# Tuning a minibinder against cell wall protein PhiA

The starting design is a 65-residue minibinder that rests one strand and a helix against PhiA, a cell wall protein from Mycosphaerellaceae fungi. Every structure and every shift in binding described here is computed rather than measured.

Target: MSTKTLALLALASTSILATPFPLAQSDVPSFGDKIGIEATGTNIAKVDLRAKQGQIFVGGSQDAVCDGGQTQDVATFVLYSDGTLFLYKLSNPPQQLWVDNGGNGGGVTGYTSGSEPLSKSASRSKFALDGDGNLTFEGTGAKACPTKDADTYTVWFTSSAKPGNQDGCVDIKLKAYKAPARVACEYSHSP

Starting design: MRVYIFKKDDDGDYKLEVEFDDDNDPILEQIDAQGGVVIVEADNVRVFRVKDGDKEYLYILVDDN

In silico complex, binder last:
């Protein structure tokens, strides 16, 4: 142990000040980022979106097969500047989200795998983040509608109080955040 | 950069599956992960062929300039 070594230790610790620098850099993800999306609303406390069998859910579980044998119980997405939203995967076929505003669709959200048929009233290209980083479709926010499973909801982009003529739907905020693990997965296809 | 992904059908015709504006080059990560092979490279256009078993895809990447 040398006296010079002790002198070096004294100067390093005081250079790191606990100054309040802005931690509130925009946490809104950039286009092309790998993102998760978490829902907040009545009785829904920061619950991540999942993707299963062509549908998007608040809560529940996934049956995705992830690269390298990894496990991920939430869905990861990529939003592009032209308003398209994809599930993050590194293989074919592409899995792209849609919203169906026609007939009984009423704003319901799902995804295709590859060139699966899409309803003429569905659109794939009108997703966006608002100024707070919340996912919208055609400028409209989302509702979570109950399923038979108490902790699982479907996602509907609509201003309707009863999307799909359902009871119990609640307004949610869908906050996008940069995915920490960036796990690529194949999500299960529509039956 | 504008991206087009075509799948070759059973008749040998390429059908568009998706198109989108790629941002910050995540499509290049996907192409690399699938072992894509560049078959056209011009000033603002790259075409990659991606094979997945007996399925074949073309990725056409068009730069904004």
């Amino acid at each position: 142990m040398s006296t010079k070594t002790l002198a070096l230790l004294a100067l390093a610790s005081t250079s790191i000040l606990a100054t309040p620098f802005p931690l509130a850099q925009s946490d809104v993800p950039s286009f092309g980022d790998k993102i998760g999306i978490e829902a907040t609303g009545t009785n829904i406390a920061k619950v991540d979106l999942r993707a299963k069998q062509g549908q998007i859910f608040v809560g529940g579980s996934q049956d995705a097969v992830c690269d390298g044998g990894q496990t991920q119980d939430v869905a990861t997405f990529v939003l592009y500047s032209d308003g398209t939203l994809f599930l993050y995967k590194l293989s074919n076929p592409p899995q792209q989200l849609w919203v169906d505003n026609g007939g009984n669709g009423g704003g319901v959200t799902g995804y295709t795998s590859g060139s699966e048929p899409l309803s003429k009233s569905a659109s794939r290209s009108k997703f966006a983040l608002d100024g707070d980083g919340n996912l919208t479709f055609e400028g409209t926010g989302a509702k979570a509608c109950p399923t038979k499973d108490a902790d699982t909801y479907t996602v509907w982009f609509t201003s309707s109080a009863k999307p799909g003529n359902q009871d119990g739907c609640v307004d949610i905020k869908l906050k996008a955040y940069k995915a920490p693990a960036r796990v690529a997965c194949e999500y299960s296809h529509s039956p | 950069m504008r991206v087009y992904i075509f799948k070759k059908d059973d008749d040998g015709d390429y059908k568009l599956e998706v198109e989108f504006d790629d941002d910050n080059d995540p499509i290049l990560e996907q192409i690399d992960a699938q072992g894509g092979v560049v078959i056209v490279e011009a000033d603002n256009v790259r075409v990659f062929r991606v094979k997945d078993g007996d399925k074949e895809y073309l990725y056409i990447l068009v730069d904004d300039n």

The binder's second strand lies against the target's Tyr80, Phe86 and Pro94. Its helix covers target Leu90, and its fifth strand meets target Asn92. Each variant changes binder residues in the running best, initially this design.

## Glu17→Lys/Phe20→His/Glu29→Asp

Problem: Glu17 hydrogen-bonds to the backbone of target Ser115, and Phe20 rests on target Tyr80 and Phe86. Helix residue Glu29 meets target Lys34, Tyr88 and Leu90. Does this variant hold on any differently?

Solution: Yes, its predicted hold is far weaker. No reliable pose emerges. Reversing a charge, making a ring polar and shortening an acid could each contribute.

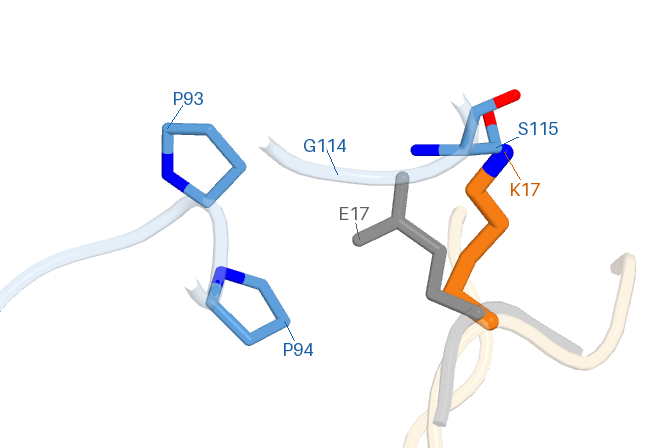
Glu17→Lys overlaid on the earlier pose near Gly114 and Ser115, with the old side chain gray, the new one orange and target residues blue. In every panel, a dashed line is a polar contact in that particular model; the discussion ignores those that don't recur across predictions.

## Asp23→Glu

Problem: Loop residue Asp23 hydrogen-bonds to target Ser81. Suppose glutamate replaces it: what happens to binding?

Solution: It is predicted to weaken, and the pose becomes uncertain. The charge is unchanged, so the extra length may spoil the fit.

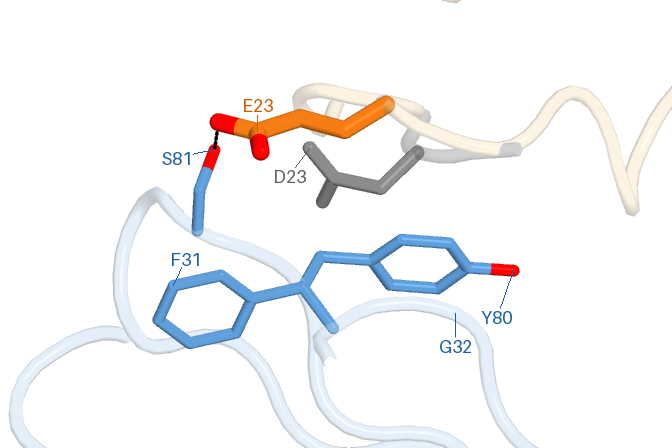
Asp23→Glu with target Phe31, Tyr80 and Ser81.

## Asp52→Glu/Tyr57→Met/Tyr59→Lys

Problem: Asp52 grazes target Asn92, both fifth-strand tyrosines lean on it, and Tyr59 hydrogen-bonds to it. Claim: this variant beats the running best. Agree or disagree?

Solution: Disagree; predicted binding is far worse, with no dependable placement. Trading two rings for flexible chains may leave that target loop unsupported.

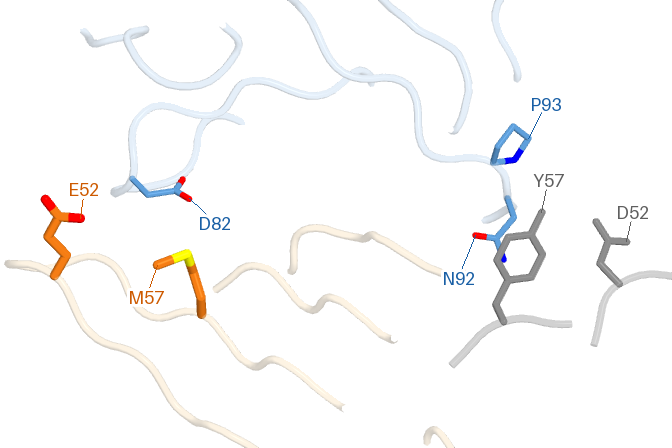
Asp52→Glu/Tyr57→Met overlaid on the earlier pose near target Asn92 and Pro93.

## Val18→Met/Glu29→Leu

Problem: Val18 nestles against target Phe86 and Pro94, while Glu29 forms a salt bridge with target Lys34. Is this pair bad news for binding?

Solution: Yes, modelled binding suffers badly, and the binder finds no clear seat. Leucine cannot form a salt bridge, and methionine may crowd the valine's niche.

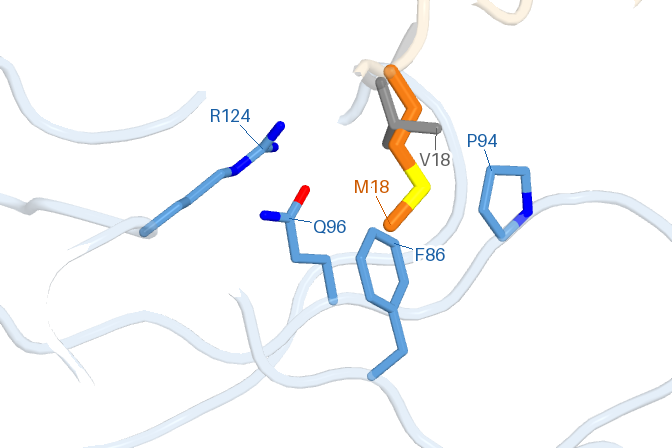
Val18→Met overlaid on the earlier pose near target Phe86 and Pro94.

## Ile5→Tyr/Gln30→Tyr

Problem: First-strand Ile5 brushes target Asn92, and helix residue Gln30 lies against target Leu90. Is binding better after these changes, or not?

Solution: Not; it is predicted to be much worse. Without a trustworthy pose, crowding by the larger rings is only a guess.

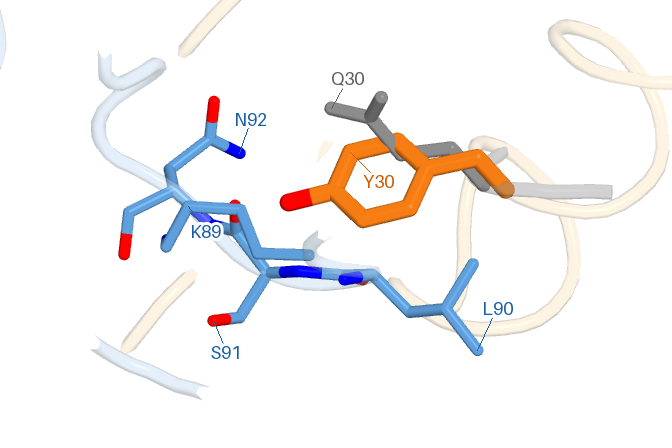
Gln30→Tyr overlaid on the earlier pose near target Leu90 and Asn92.

## Tyr59→His

Problem: Tyr59 presses against target Asn92 and hydrogen-bonds to it. With histidine swapped in, does the binder hold on differently?

Solution: Yes, it is predicted to hold far better and becomes the running best. His59 keeps the hydrogen bond without the packing. Binder Gln30 now touches target Ser91 and bonds to Asn92, so the smaller ring may let this loop settle against the helix.

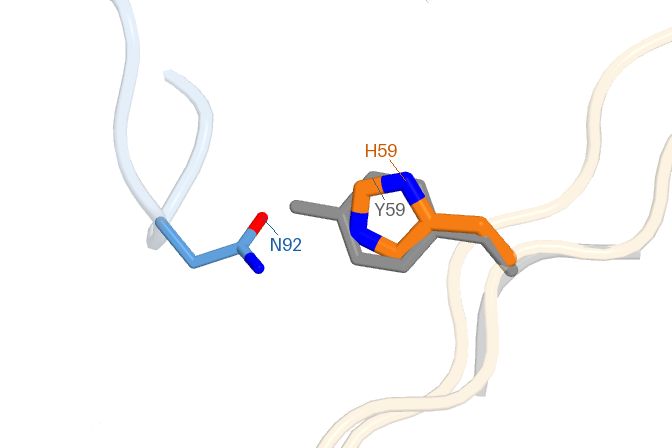
Tyr59→His with target Asn92.

## Glu29→Asp

Problem: Glu29 pairs with target Lys34, hydrogen-bonds to Tyr88 and touches Leu90. What would happen to binding with aspartate here?

Solution: It is expected to weaken. Asp29 keeps the salt bridge but loses the other contacts, suggesting that reach matters alongside charge.

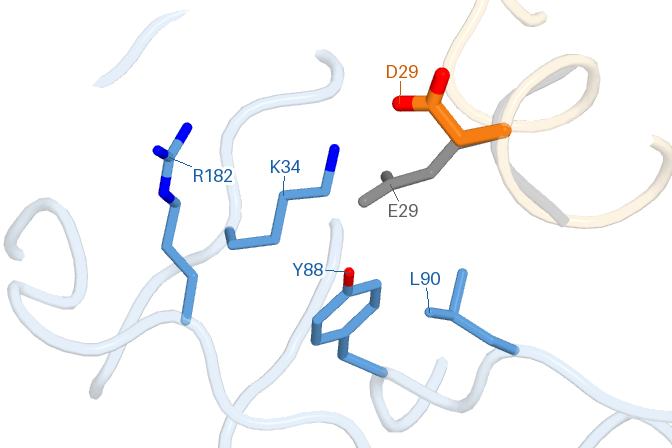
Glu29→Asp with target Lys34, Tyr88 and Leu90.

## Phe20→Met/Tyr57→Trp

Problem: Phe20 rests on target Tyr80 and Phe86, and Tyr57 on target Asn92. Claim: this variant is the better binder. Agree or disagree?

Solution: Agree; predicted binding improves, and both changes are kept. Met20 retains both aromatic partners, while Trp57 spans target Asn92 and Pro93. That broader cover may outweigh losing the His59 hydrogen bond and Gln30's contact with target Ser91, though neither change is tested alone.

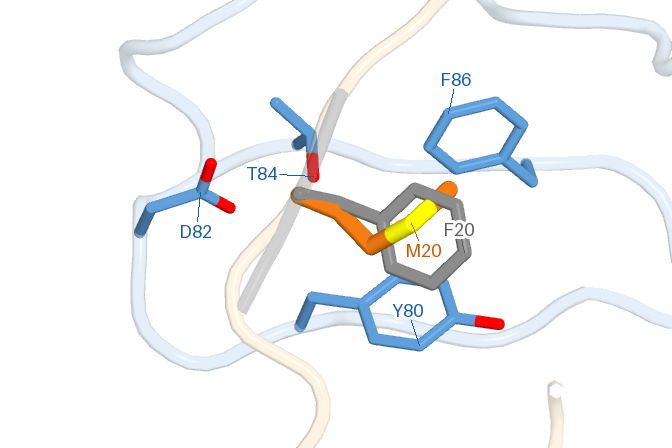
Phe20→Met with target Tyr80 and Phe86.

## Asp22→Asn/Glu29→Asn/Gln30→Arg

Problem: Asp22 touches target Tyr80, Glu29 pairs with target Lys34, and Gln30 bonds to target Asn92. Does this trio spell trouble for binding?

Solution: Yes, computed binding falls steeply, leaving no credible pose. Removing two acids and adding a base may suit the area around target Lys34 poorly.

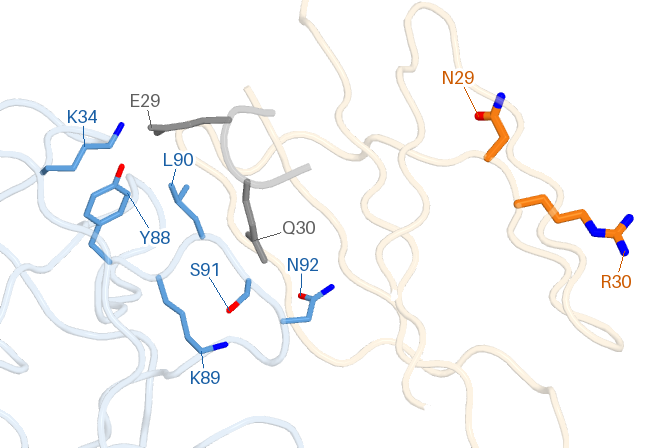
Glu29→Asn/Gln30→Arg overlaid on the earlier pose near target Lys34, Tyr88 and Leu90.

## Val18→Ile/Gln30→Arg

Problem: Val18 sits against target Phe86 and Pro94, and Gln30 meets target Leu90 and Asn92. Is binding better afterward, or not?

Solution: Not; the prediction is far worse, and the placement is unresolved. Both side chains grow, so either might overfill its space.

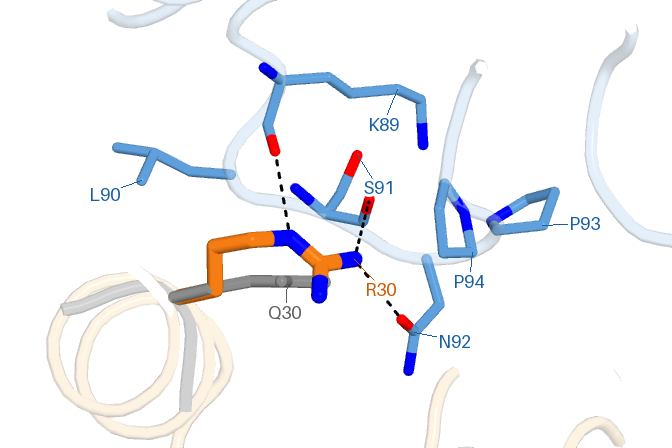
Gln30→Arg with target Leu90, Ser91 and Asn92.

## Val18→Gln/Gln34→His

Problem: Val18 contacts target Phe86 and Pro94. Helix residue Gln34 lies along target Leu90 to Asn92, bonding to the latter's backbone and side chain. Does this swap alter the hold?

Solution: Yes, the modelled hold is much weaker, with no settled pose. Glutamine brings polarity to a greasy patch, and histidine may not reproduce Gln34's bonds.

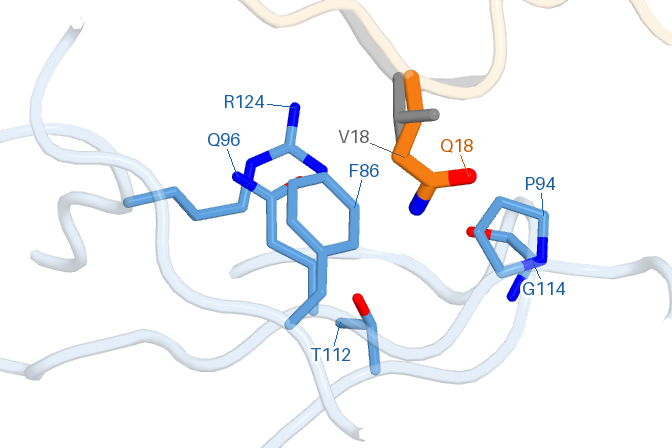
Val18→Gln overlaid on the earlier pose near target Phe86 and Pro94.

## Glu19→Ser/Ile27→Val/Val38→Leu

Problem: Glu19 skims target Asp82, Thr84 and Phe86, helix residue Ile27 grazes target Tyr80, and Val38 has no steady partner. What would these changes do to binding?

Solution: It is predicted to improve, and all three carry forward. Val27 now packs against target Tyr80, while Ser19 and Leu38 add no firm contact. Binder Gln34 gains a bond to target Leu90's backbone, though Gln30 loses its bond to Asn92. A snugger helix or less repulsion from target Asp82 could explain the gain.

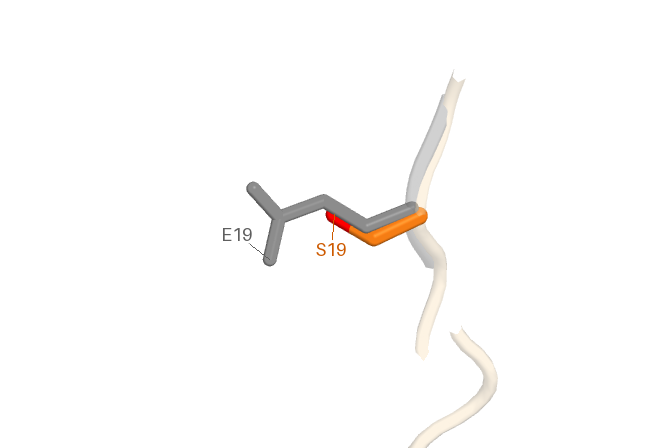
Glu19→Ser, with no target residue close enough to draw.

## Pro26→Asp/Glu29→Tyr/Gln30→Arg

Problem: Along the helix, Pro26 touches target Gly32 and Tyr80, Glu29 bonds to target Lys34 and Tyr88, and Gln30 touches target Leu90. Claim: this variant binds better. Agree or disagree?

Solution: Disagree; it is predicted to bind far worse and has no convincing pose. Much of the helix's contact face changes at once, so the cause cannot be singled out.

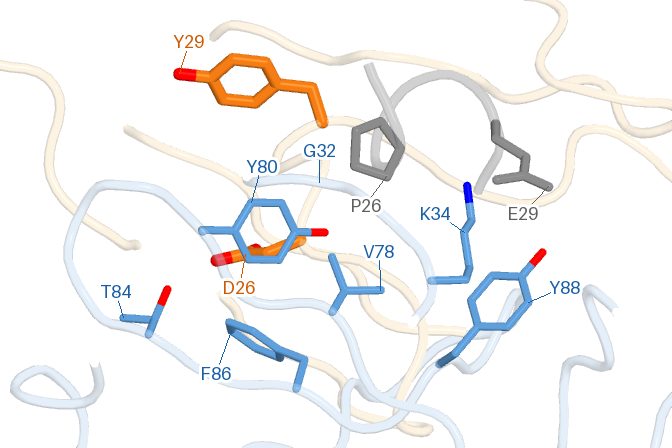
Pro26→Asp/Glu29→Tyr overlaid on the earlier pose near target Gly32, Lys34, Tyr80 and Tyr88.

## Glu29→Tyr/Val37→Glu

Problem: Glu29 engages target Lys34, Tyr88 and Leu90, while third-strand Val37 makes no lasting target contact. Is this bad news for binding?

Solution: Yes, predicted binding drops sharply. Neither new residue holds a target contact, and the binder's Asp22, Ala33 and Gln34 each lose an interaction. Losing the acid probably loosens the helix, although Glu37 might also disturb the fold.

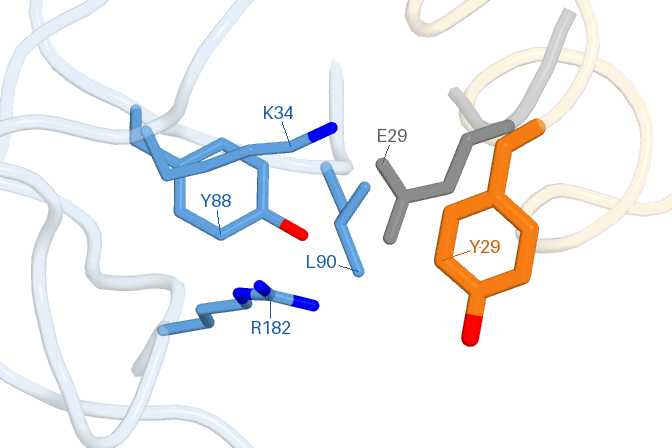
Glu29→Tyr with target Lys34, Tyr88 and Leu90.

## Pro26→Glu/Val50→Thr

Problem: Pro26 fits against target Gly32 and Tyr80, and fourth-strand Val50 only brushes target Asn92. Is binding better after this pair, or not?

Solution: Not; it is computed to be far worse. The binder adopts a different pose in which neither new residue steadily meets the target. Proline's compact, rigid ring may help seat the helix.

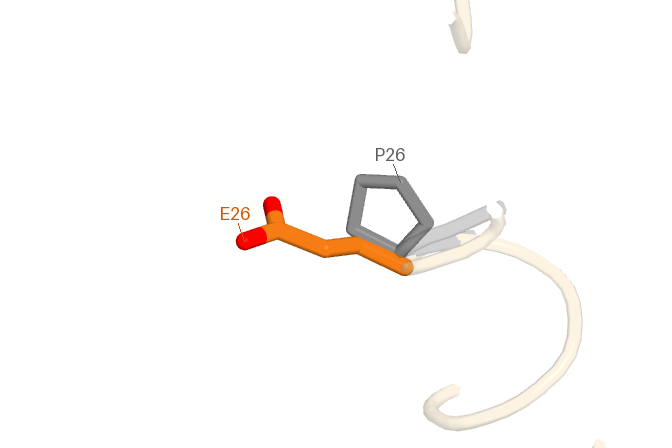
Pro26→Glu, with the old binder overlaid and no target residue close enough to draw.

## Val27→Lys/Gln34→Ala/Trp57→Asn

Problem: Val27 touches target Tyr80, Gln34 bonds to target Leu90 and Asn92, and Trp57 covers target Asn92 and Pro93. Does this variant hold on any differently?

Solution: Yes, its predicted grip is far weaker, and no pose is reliable. Alanine cannot supply the side-chain bonds, asparagine covers less surface, and lysine adds charge at a nonpolar contact. All three may contribute.

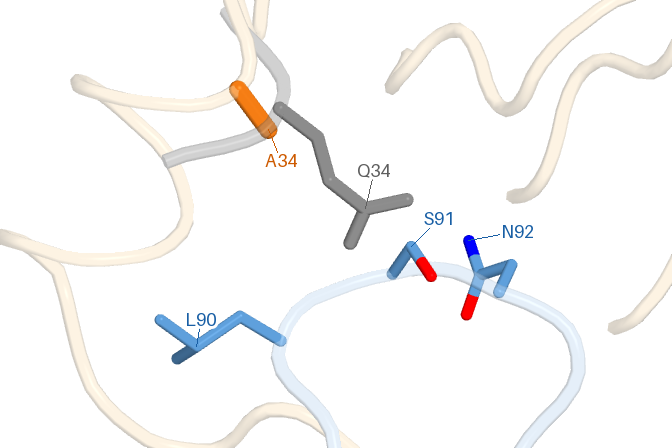
Gln34→Ala overlaid on the earlier pose near target Leu90, Ser91 and Asn92.

## What PhiA wants from a binder

The best design carries Glu19→Ser/Phe20→Met/Ile27→Val/Val38→Leu/Tyr57→Trp/Tyr59→His. Its interface is modelled with confidence, and its predicted binding is far better than the start's.

Final design: MRVYIFKKDDDGDYKLEVSMDDDNDPVLEQIDAQGGVLIVEADNVRVFRVKDGDKEWLHILVDDN

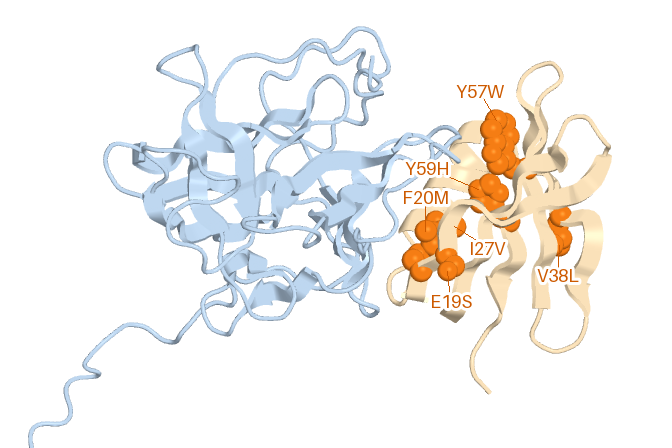
The final complex, with the target pale blue, the binder pale orange and the changed side chains as orange spheres.

The predictions favor nonpolar cover for the target's Tyr80, Phe86 and Pro94, supplied by binder Val18, Met20, Pro26 and Val27. At binder position 29 they favor glutamate, which has the charge for target Lys34 and the length to reach Tyr88 and Leu90.

Against the target loop from Leu90 to Pro93, they favor glutamines at binder positions 30 and 34, a broad ring at 57 and the smaller histidine at 59. Around the rim, binder Arg2 pairs with target Asp82, Glu17 bonds to Ser115, and Asp23 bonds to Ser81.

The predictions argue against shortening Glu29 or lengthening Asp23, each tested alone. Variants that remove the charge at 29, enlarge residue 18 or 30, or put an acid at 26 also fare poorly, though always with other changes that may share the blame.